Scientist: The target is an ArsR family transcriptional regulator from Burkholderiaceae, possibly just one domain of it. The starting binder is a 65-residue minibinder.

Target: MNPNDRSPDRLDAIFSALADPTRRSILGRLRDGSLTVGELAAPYDVSLNAISKHVKTLEKAGLIRREIRGREHTCQLDAANLEEVQRWLDHYTAFWSERLDALDRHLAARRKQKPPRS

Starting binder: MRERNEEETSFEKFLRRLVKRRRNLFKRIRRRLPLLLNRVIEDDDDDDEDIKLVKIFEKEFDKIF

Modelled complex:
């Protein structure tokens, strides 16, 4: 385990992958169990090629894993990366909100204490 | 838009909210930092430390991006 290996490029890829509602629906179905690409394609009245592109995007972002069972490739959800993203958001939302508010107050206080010369 | 005769699930709402939270975080920082920097620049030439402080915040923000 290496907690310092998370790359800004990985986080951007995760958020970009999550922006699409079809990809979010695919992840929702994978929460309930592993599915093949063909099984993923069945309810979305689109080509298998289109679903395969979504799967590749999710895999590149690290949100799913492929596993081989005989000649079948199944997709499964990688929830650990989602949990880390949530903790990252919780941390940086609080961090930036508090620090920007403190900076704003600091600058406003210095402005009021500045002696008038005009 | 997708129509499966089912509403967006709890999990799908959670995923969508992650994206919205990141966008809102970036939007707030991108709006606030230039306003703070402009106030420092307009107020005083003596505020090199304040300009330096705002620049530190900008560097820390860029690390997230």
């Amino acid at each position: 385990m290496n907690p310092n290996d998370r790359s800004p490029d990985r986080l951007d890829a995760i958020f970009s992958a999550l922006a699409d509602p079809t990809r979010r629906s695919i992840l929702g179905r994978l929460r309930d169990g592993s599915l093949t690409v063909g099984e993923l394609a069945a309810p979305y009245d689109v080509s298998l090629n289109a679903i395969s592109k979504h799967v590749k995007t999710l895999e590149k972002a690290g949100l799913i894993r492929r596993e081989i069972r005989g000649r079948e490739h199944t997709c499964q959800l990688d929830a650990a990366n989602l949990e880390e993203v949530q903790r990252w958001l919780d941390h940086y939302t609080a961090f930036w909100s508090e620090r920007l508010d403190a900076l704003d107050r600091h600058l406003a206080a210095r402005r009021k204490q500045k002696p008038p010369r005009s | 838009m997708r129509e499966r005769n089912e509403e967006e699930t709890s999990f799908e709402k959670f995923l969508r909210r992650l994206v919205k939270r990141r966008r809102n975080l970036f939007k707030r920082i991108r709006r606030r930092l230039p306003l703070l920097l402009n106030r420092v620049i307009e107020d005083d030439d003596d505020d090199d430390e304040d300009i330096k402080l705002v620049k530190i915040f900008e560097k820390e923000f860029d690390k997230i991006f």

What is the site like?

Colleague: It is mostly helical. The binder's first helix runs from a patch around target Leu27 and Leu82 along a stretch carrying Trp96, Leu100 and Leu103, where its second helix joins in. All structures and outcomes here are computed, and none rests on a binding measurement. Each variant is compared with the working design, the best so far.

Scientist: What does L18E+L25Y do?

Colleague: It scores below the starting design. Binder Leu18 lies against target Gln86 and Leu89, whereas glutamate loses both and sits near Asp90, which probably repels it. Binder Tyr25 touches target Thr93 instead of Tyr92 and Trp96, and the pose shifts.

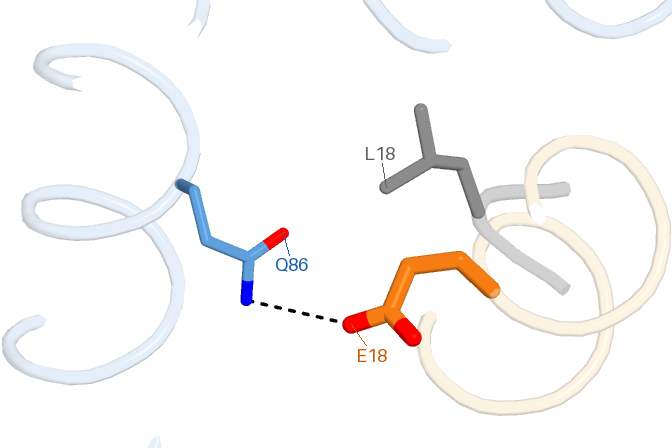
L18E beside target Gln86, with the old side chain gray, the new one orange and target residues blue. In every panel, a dashed line is a polar contact in that particular model; the discussion ignores those that don't recur across predictions.

Scientist: And D44Q+F57Y?

Colleague: The score is essentially unchanged. Binder Gln44, in the loop, only grazes target Arg110. Tyr57 keeps the phenylalanine's contacts with target Trp96, Arg99 and Leu103 but loses Leu100, so the added hydroxyl seems tolerated without offering anything.

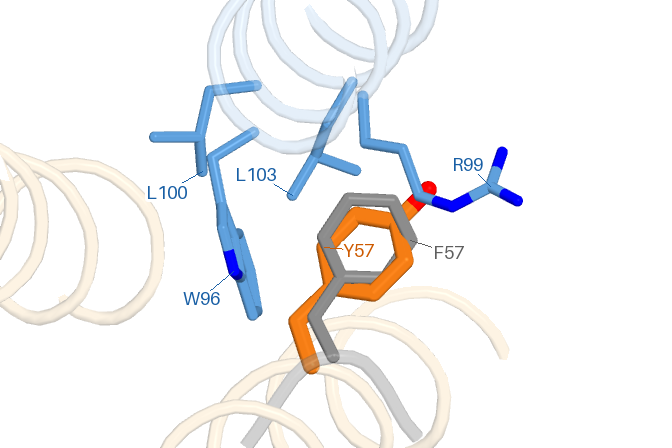
F57Y with target Trp96, Arg99, Leu100 and Leu103.

Scientist: How about D43T+F57R?

Colleague: It also scores level with the working design. Binder Thr43 drops a backbone hydrogen bond to target Lys114, and Arg57 retains only target Trp96. The contacts don't explain why losing so much packing costs so little.

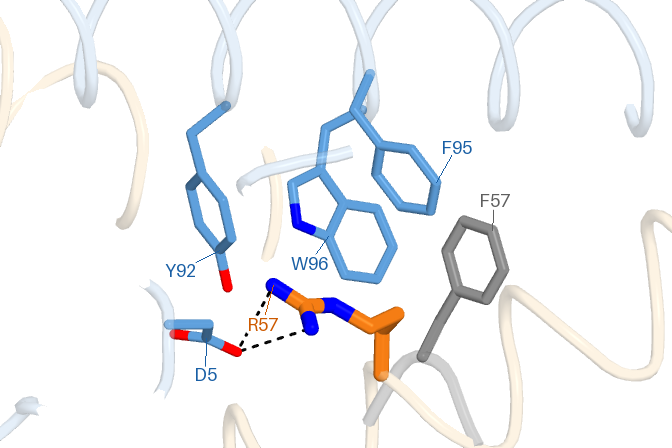
F57R with target Tyr92, Phe95 and Trp96.

Scientist: What comes of R22Y+D50V?

Colleague: No real change in predicted affinity. Binder Tyr22 gives up arginine's salt bridge to target Asp12, keeps Phe15 and adds Leu89. Binder Val50 trades polar bonds with target His106 and Arg110 for packing against Leu103 and His106. New nonpolar contact may offset the lost bonds.

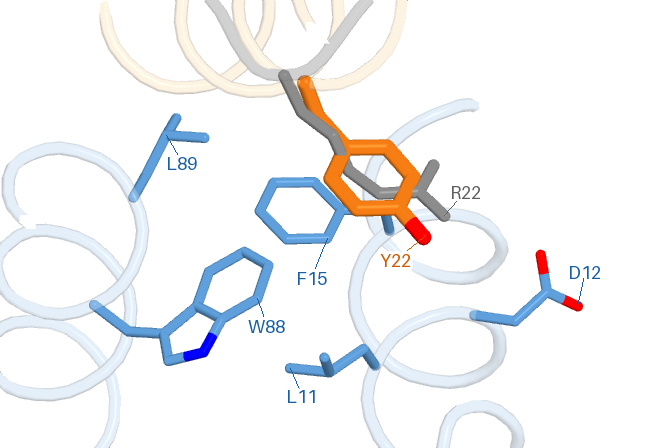
R22Y with target Asp12, Phe15 and Leu89.

Scientist: What about V19Y+V54T?

Colleague: That is expected to reduce affinity. Binder Tyr19 adds target Ala19 to the existing contact with target Leu18, but the more polar Thr54 loses valine's light touch on target Leu103. Nearby, binder Asp50 lets go of target His106 and Leu107, so weakening there may outweigh the gain.

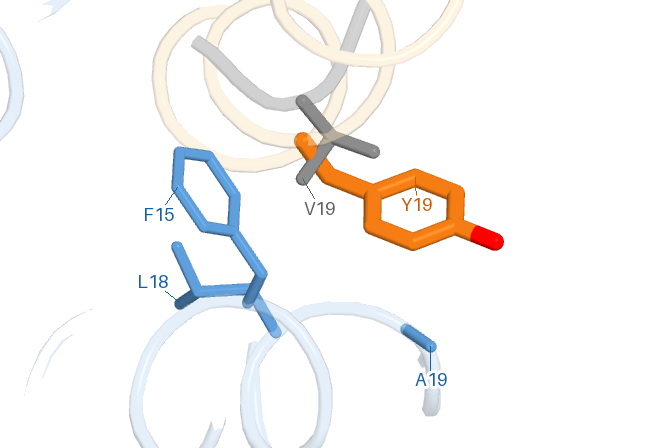
V19Y with target Phe15, Leu18 and Ala19.

Scientist: How does F11W+R22L fare?

Colleague: It scores far below the working design, with no reliable binding pose. Binder Phe11 normally nestles among target Leu27, Gly28, Arg31, Leu77 and Leu82, where tryptophan may be too bulky. Leucine at binder position 22 cannot form the salt bridge to target Asp12, although the Tyr22 variant manages without it.

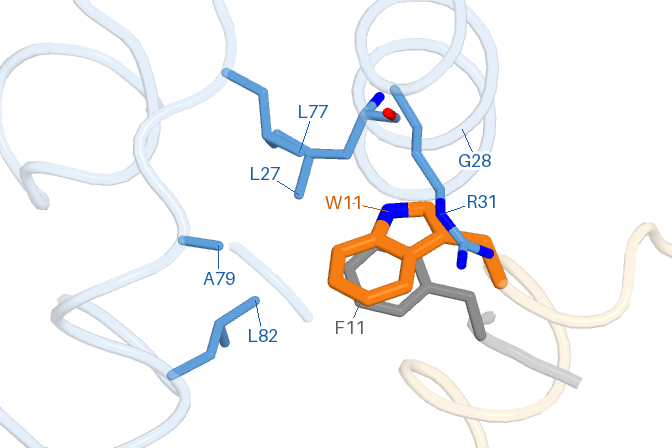
F11W with target Leu27, Gly28, Arg31, Leu77 and Leu82.

Scientist: And E8Q+I29M?

Colleague: The two designs score about the same. Binder Gln8 settles against target Gly28 and Arg29, while binder Glu12 loses its hydrogen bond to target Ser25. Binder Met29 touches target Leu100 instead of Trp96, apparently an even exchange of hydrophobic partners.

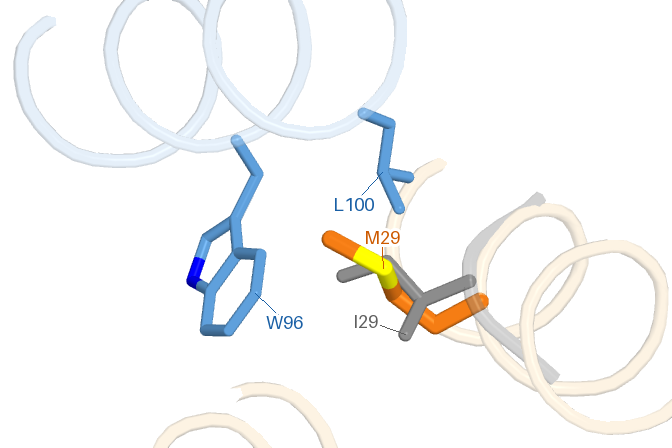
I29M with target Trp96 and Leu100.

Scientist: What happens with L33F+F57M?

Colleague: It is expected to enhance affinity and becomes the working design. Binder Leu33 reaches only target Leu100, but phenylalanine spans Leu100 and Trp96. Binder Met57 preserves the contacts with target Trp96, Arg99, Leu100 and Leu103. Its flexible chain may leave room for the new ring, though the two effects aren't separated.

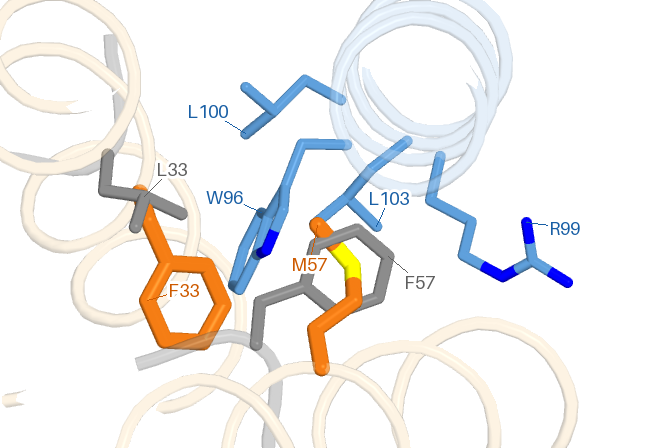
L33F+F57M with target Trp96, Arg99, Leu100 and Leu103.

Scientist: What about R2P+F33L?

Colleague: This scores below the new working design. Binder Arg2 only brushes the target, and proline makes no lasting contact. Returning binder position 33 to leucine loses target Trp96, which suggests the ring matters, although the proline could contribute.

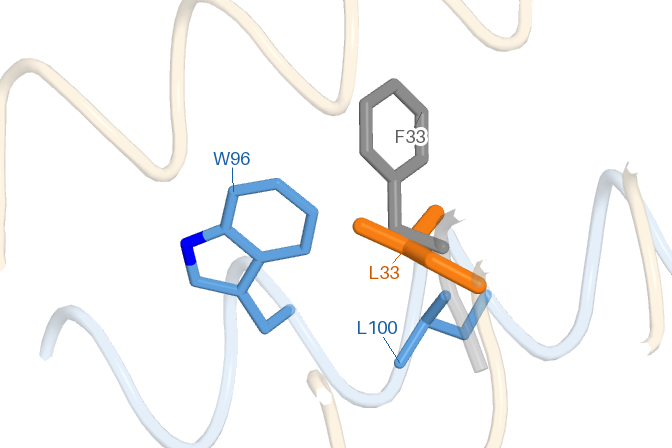
F33L with target Trp96 and Leu100.

Scientist: And F33M+L36A?

Colleague: Affinity is expected to fall. Binder Met33 scarcely reaches target Trp96 and Leu100. Binder Leu36 covers target Leu100, Leu103 and Asp104, while alanine keeps only Leu103. Both substitutions thin the cover over this hydrophobic stretch, the likely cause.

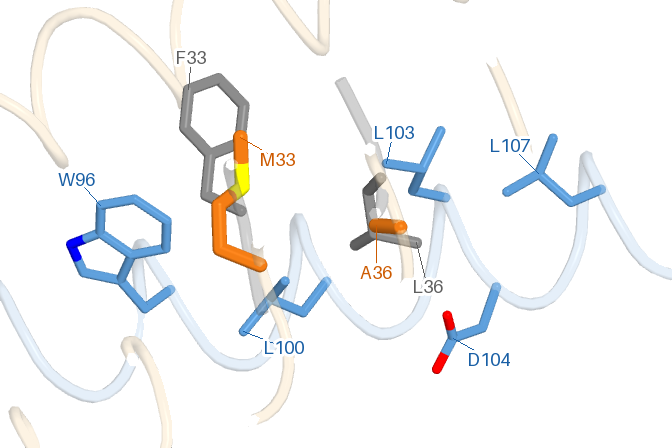
F33M+L36A with target Trp96, Leu100, Leu103 and Asp104.

Scientist: How does R21A+I64F compare?

Colleague: It scores below the working design. Binder Ala21 loses arginine's salt bridge to target Asp90 and most of its contact with Leu89. Binder Phe64 touches target Trp96 as well as Tyr92, but binder Phe33 loses Trp96. Either the missing charge or the rearranged rings could be responsible.

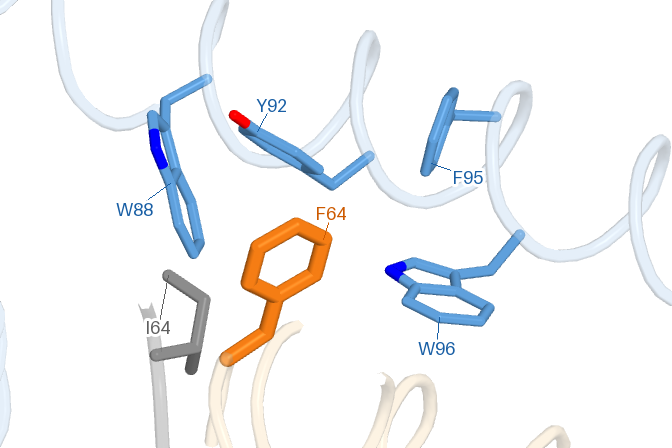
I64F with target Trp88, Tyr92, Phe95 and Trp96.

Scientist: What does D43N+I64D do?

Colleague: It scores above the working design, and both substitutions carry forward. Binder Asn43 gives up a salt bridge with target Lys114 and only skims Leu107. Binder Asp64 stays against target Tyr92 and adds a hydrogen bond that isoleucine's side chain cannot make. That bond is a plausible source of the gain, though it isn't tested alone.

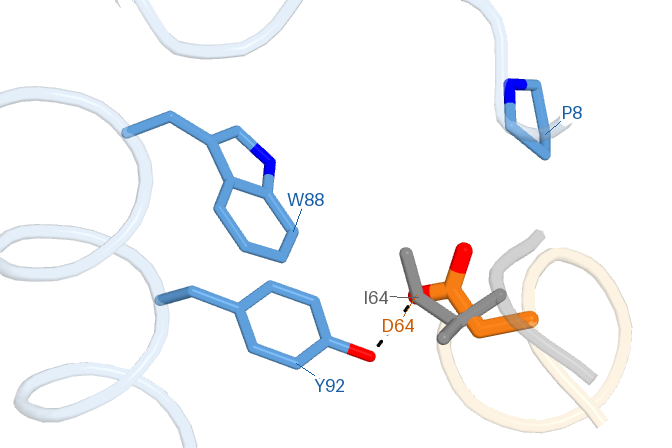
I64D with target Pro8, Trp88 and Tyr92.

Scientist: And R21Y+R32K?

Colleague: That is expected to reduce affinity sharply. Binder Tyr21 still touches target Leu89, and Lys32 still touches target Leu100, but the salt bridges to target Asp90, Asp101 and Asp104 disappear. Lysine keeps the charge, so arginine's reach and broad bonding group may be what matters at binder position 32.

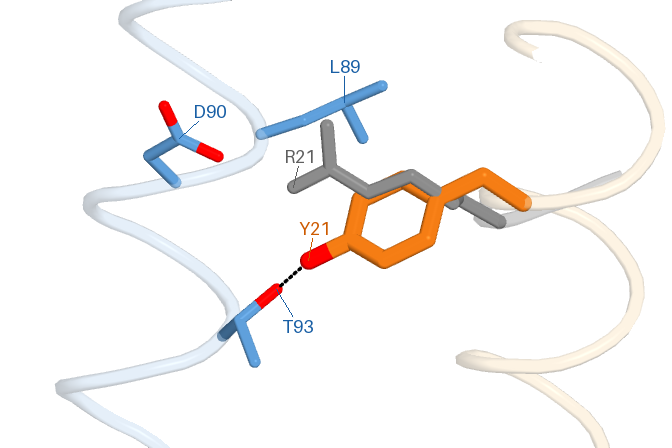
R21Y with target Leu89, Asp90 and Thr93.

Scientist: What about L36E+R39V?

Colleague: It scores far below the working design, and its placement on the target is uncertain. Glutamate at binder position 36 would put negative charge against target Leu100 and Leu103 and beside Asp104, probably a poor match. Binder Val39 removes a possible repulsion with target Arg111, but shortens a side chain that rests on Leu107.

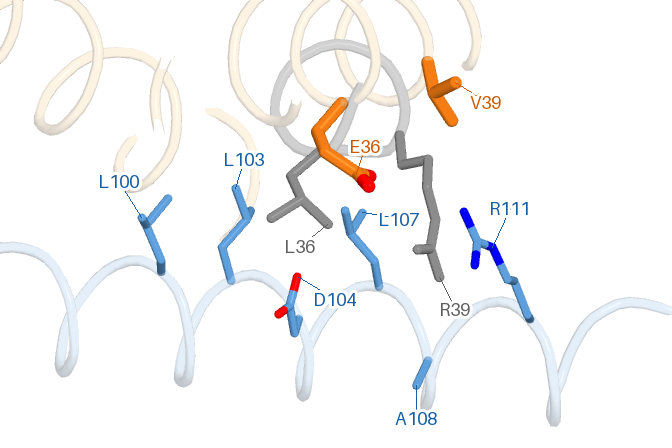
L36E+R39V with target Leu100, Leu103, Asp104, Leu107 and Arg111.

Scientist: How does R4M+R22I turn out?

Colleague: A large drop in affinity is predicted. Binder Met4 loses only a faint contact. Binder Ile22 touches target Leu11, Phe15 and Leu89 but loses Asp12, and binder Arg32 loses its bridge to target Asp104. Since the Tyr22 variant holds level without Asp12, that loss alone is an incomplete explanation; side-chain shape may also matter.

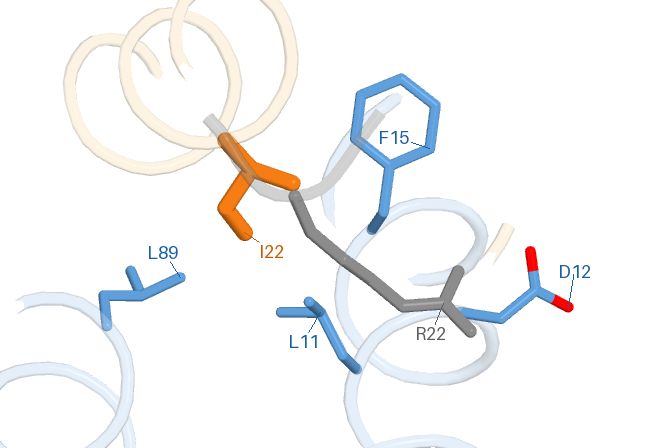
R22I with target Leu11, Asp12, Phe15 and Leu89.

Scientist: And L15A+E60N?

Colleague: It scores far below the working design, with no dependable model of the complex. Binder Leu15 fills the space among target Leu18, Arg24, Leu27 and Leu82, where alanine would probably leave a cavity. Binder Asn60 also shortens a side chain lying against target Phe95 and Trp96.

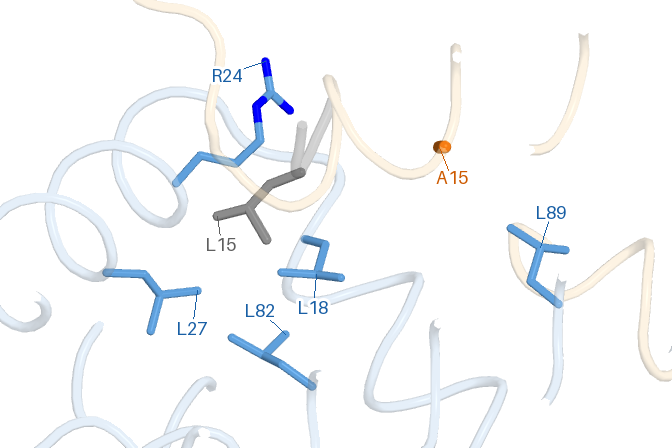
L15A with target Leu18, Arg24, Leu27 and Leu82.

Scientist: What comes of R2H+R16N?

Colleague: It is expected to reduce affinity greatly. Binder His2 loses a marginal contact, while Asn16 still touches target Arg24 and removes a like-charge pairing, which ought to help. Farther away, binder Leu36 and Val54 lose target Leu100 and Leu103 respectively. The local contacts don't account for so large a drop.

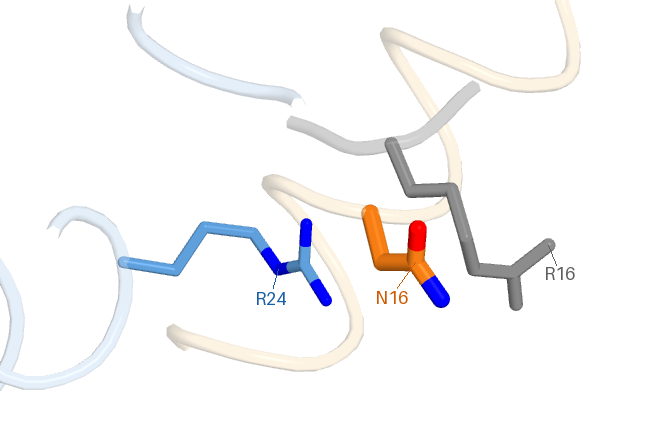
R16N with target Arg24.

Scientist: What about D50L+K63R?

Colleague: This scores above the working design and is kept. Binder Leu50 exchanges a hydrogen bond to target His106 and a salt bridge to Arg110 for packing against Leu103 and His106. Binder Arg63 rests on target Pro8, which lysine hardly reaches, and binder Phe33 gains target Leu103. Fuller hydrophobic cover may help, though valine makes similar contacts at position 50 in a variant that only holds level.

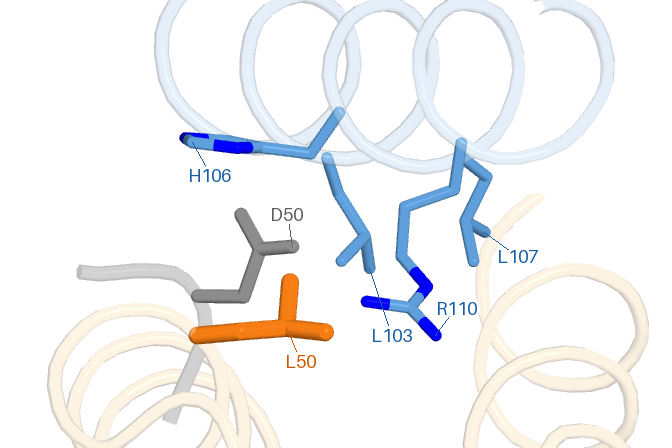
D50L with target Leu103, His106, Leu107 and Arg110.

Scientist: Which design is best overall?

Colleague: The one carrying L33F+D43N+D50L+F57M+K63R+I64D. It scores far above the start, and its interface is confidently predicted.

Final binder: MRERNEEETSFEKFLRRLVKRRRNLFKRIRRRFPLLLNRVIENDDDDDELIKLVKIMEKEFDRDF

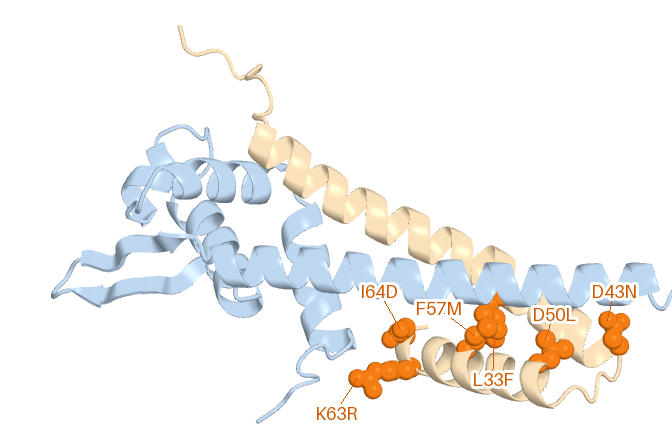
The final complex, with the target pale blue, the binder pale orange and side chains that differ from the start as orange spheres.

Scientist: So what does this target want from a binder?

Colleague: The predictions favor hydrophobic cover along the site, with particular polar partners alongside. Because the substitutions come in pairs, each single assignment is an inference.

Binder Phe11 and Leu15 suit the patch around target Leu27 and Leu82, with binder Leu18 beside target Gln86. Binder Phe33, Leu36, Leu50 and Met57 cover the stretch from target Trp96 to Leu107; the ring at 33 looks important, while 57 is more forgiving. Arginines at binder positions 21, 22 and 32 pair with target Asp90, Asp12, and Asp101 with Asp104, respectively. Binder Asp64 supplies a hydrogen bond to target Tyr92, and Arg63 reaches target Pro8.

On the binder, the predictions argue against enlarging Phe11, shrinking Leu15, Phe33 or Leu36, placing glutamate at 18 or 36 near the target's aspartates, and putting leucine or isoleucine at 22. They also favor keeping Arg21, Arg32 and, for unclear reasons, Arg16.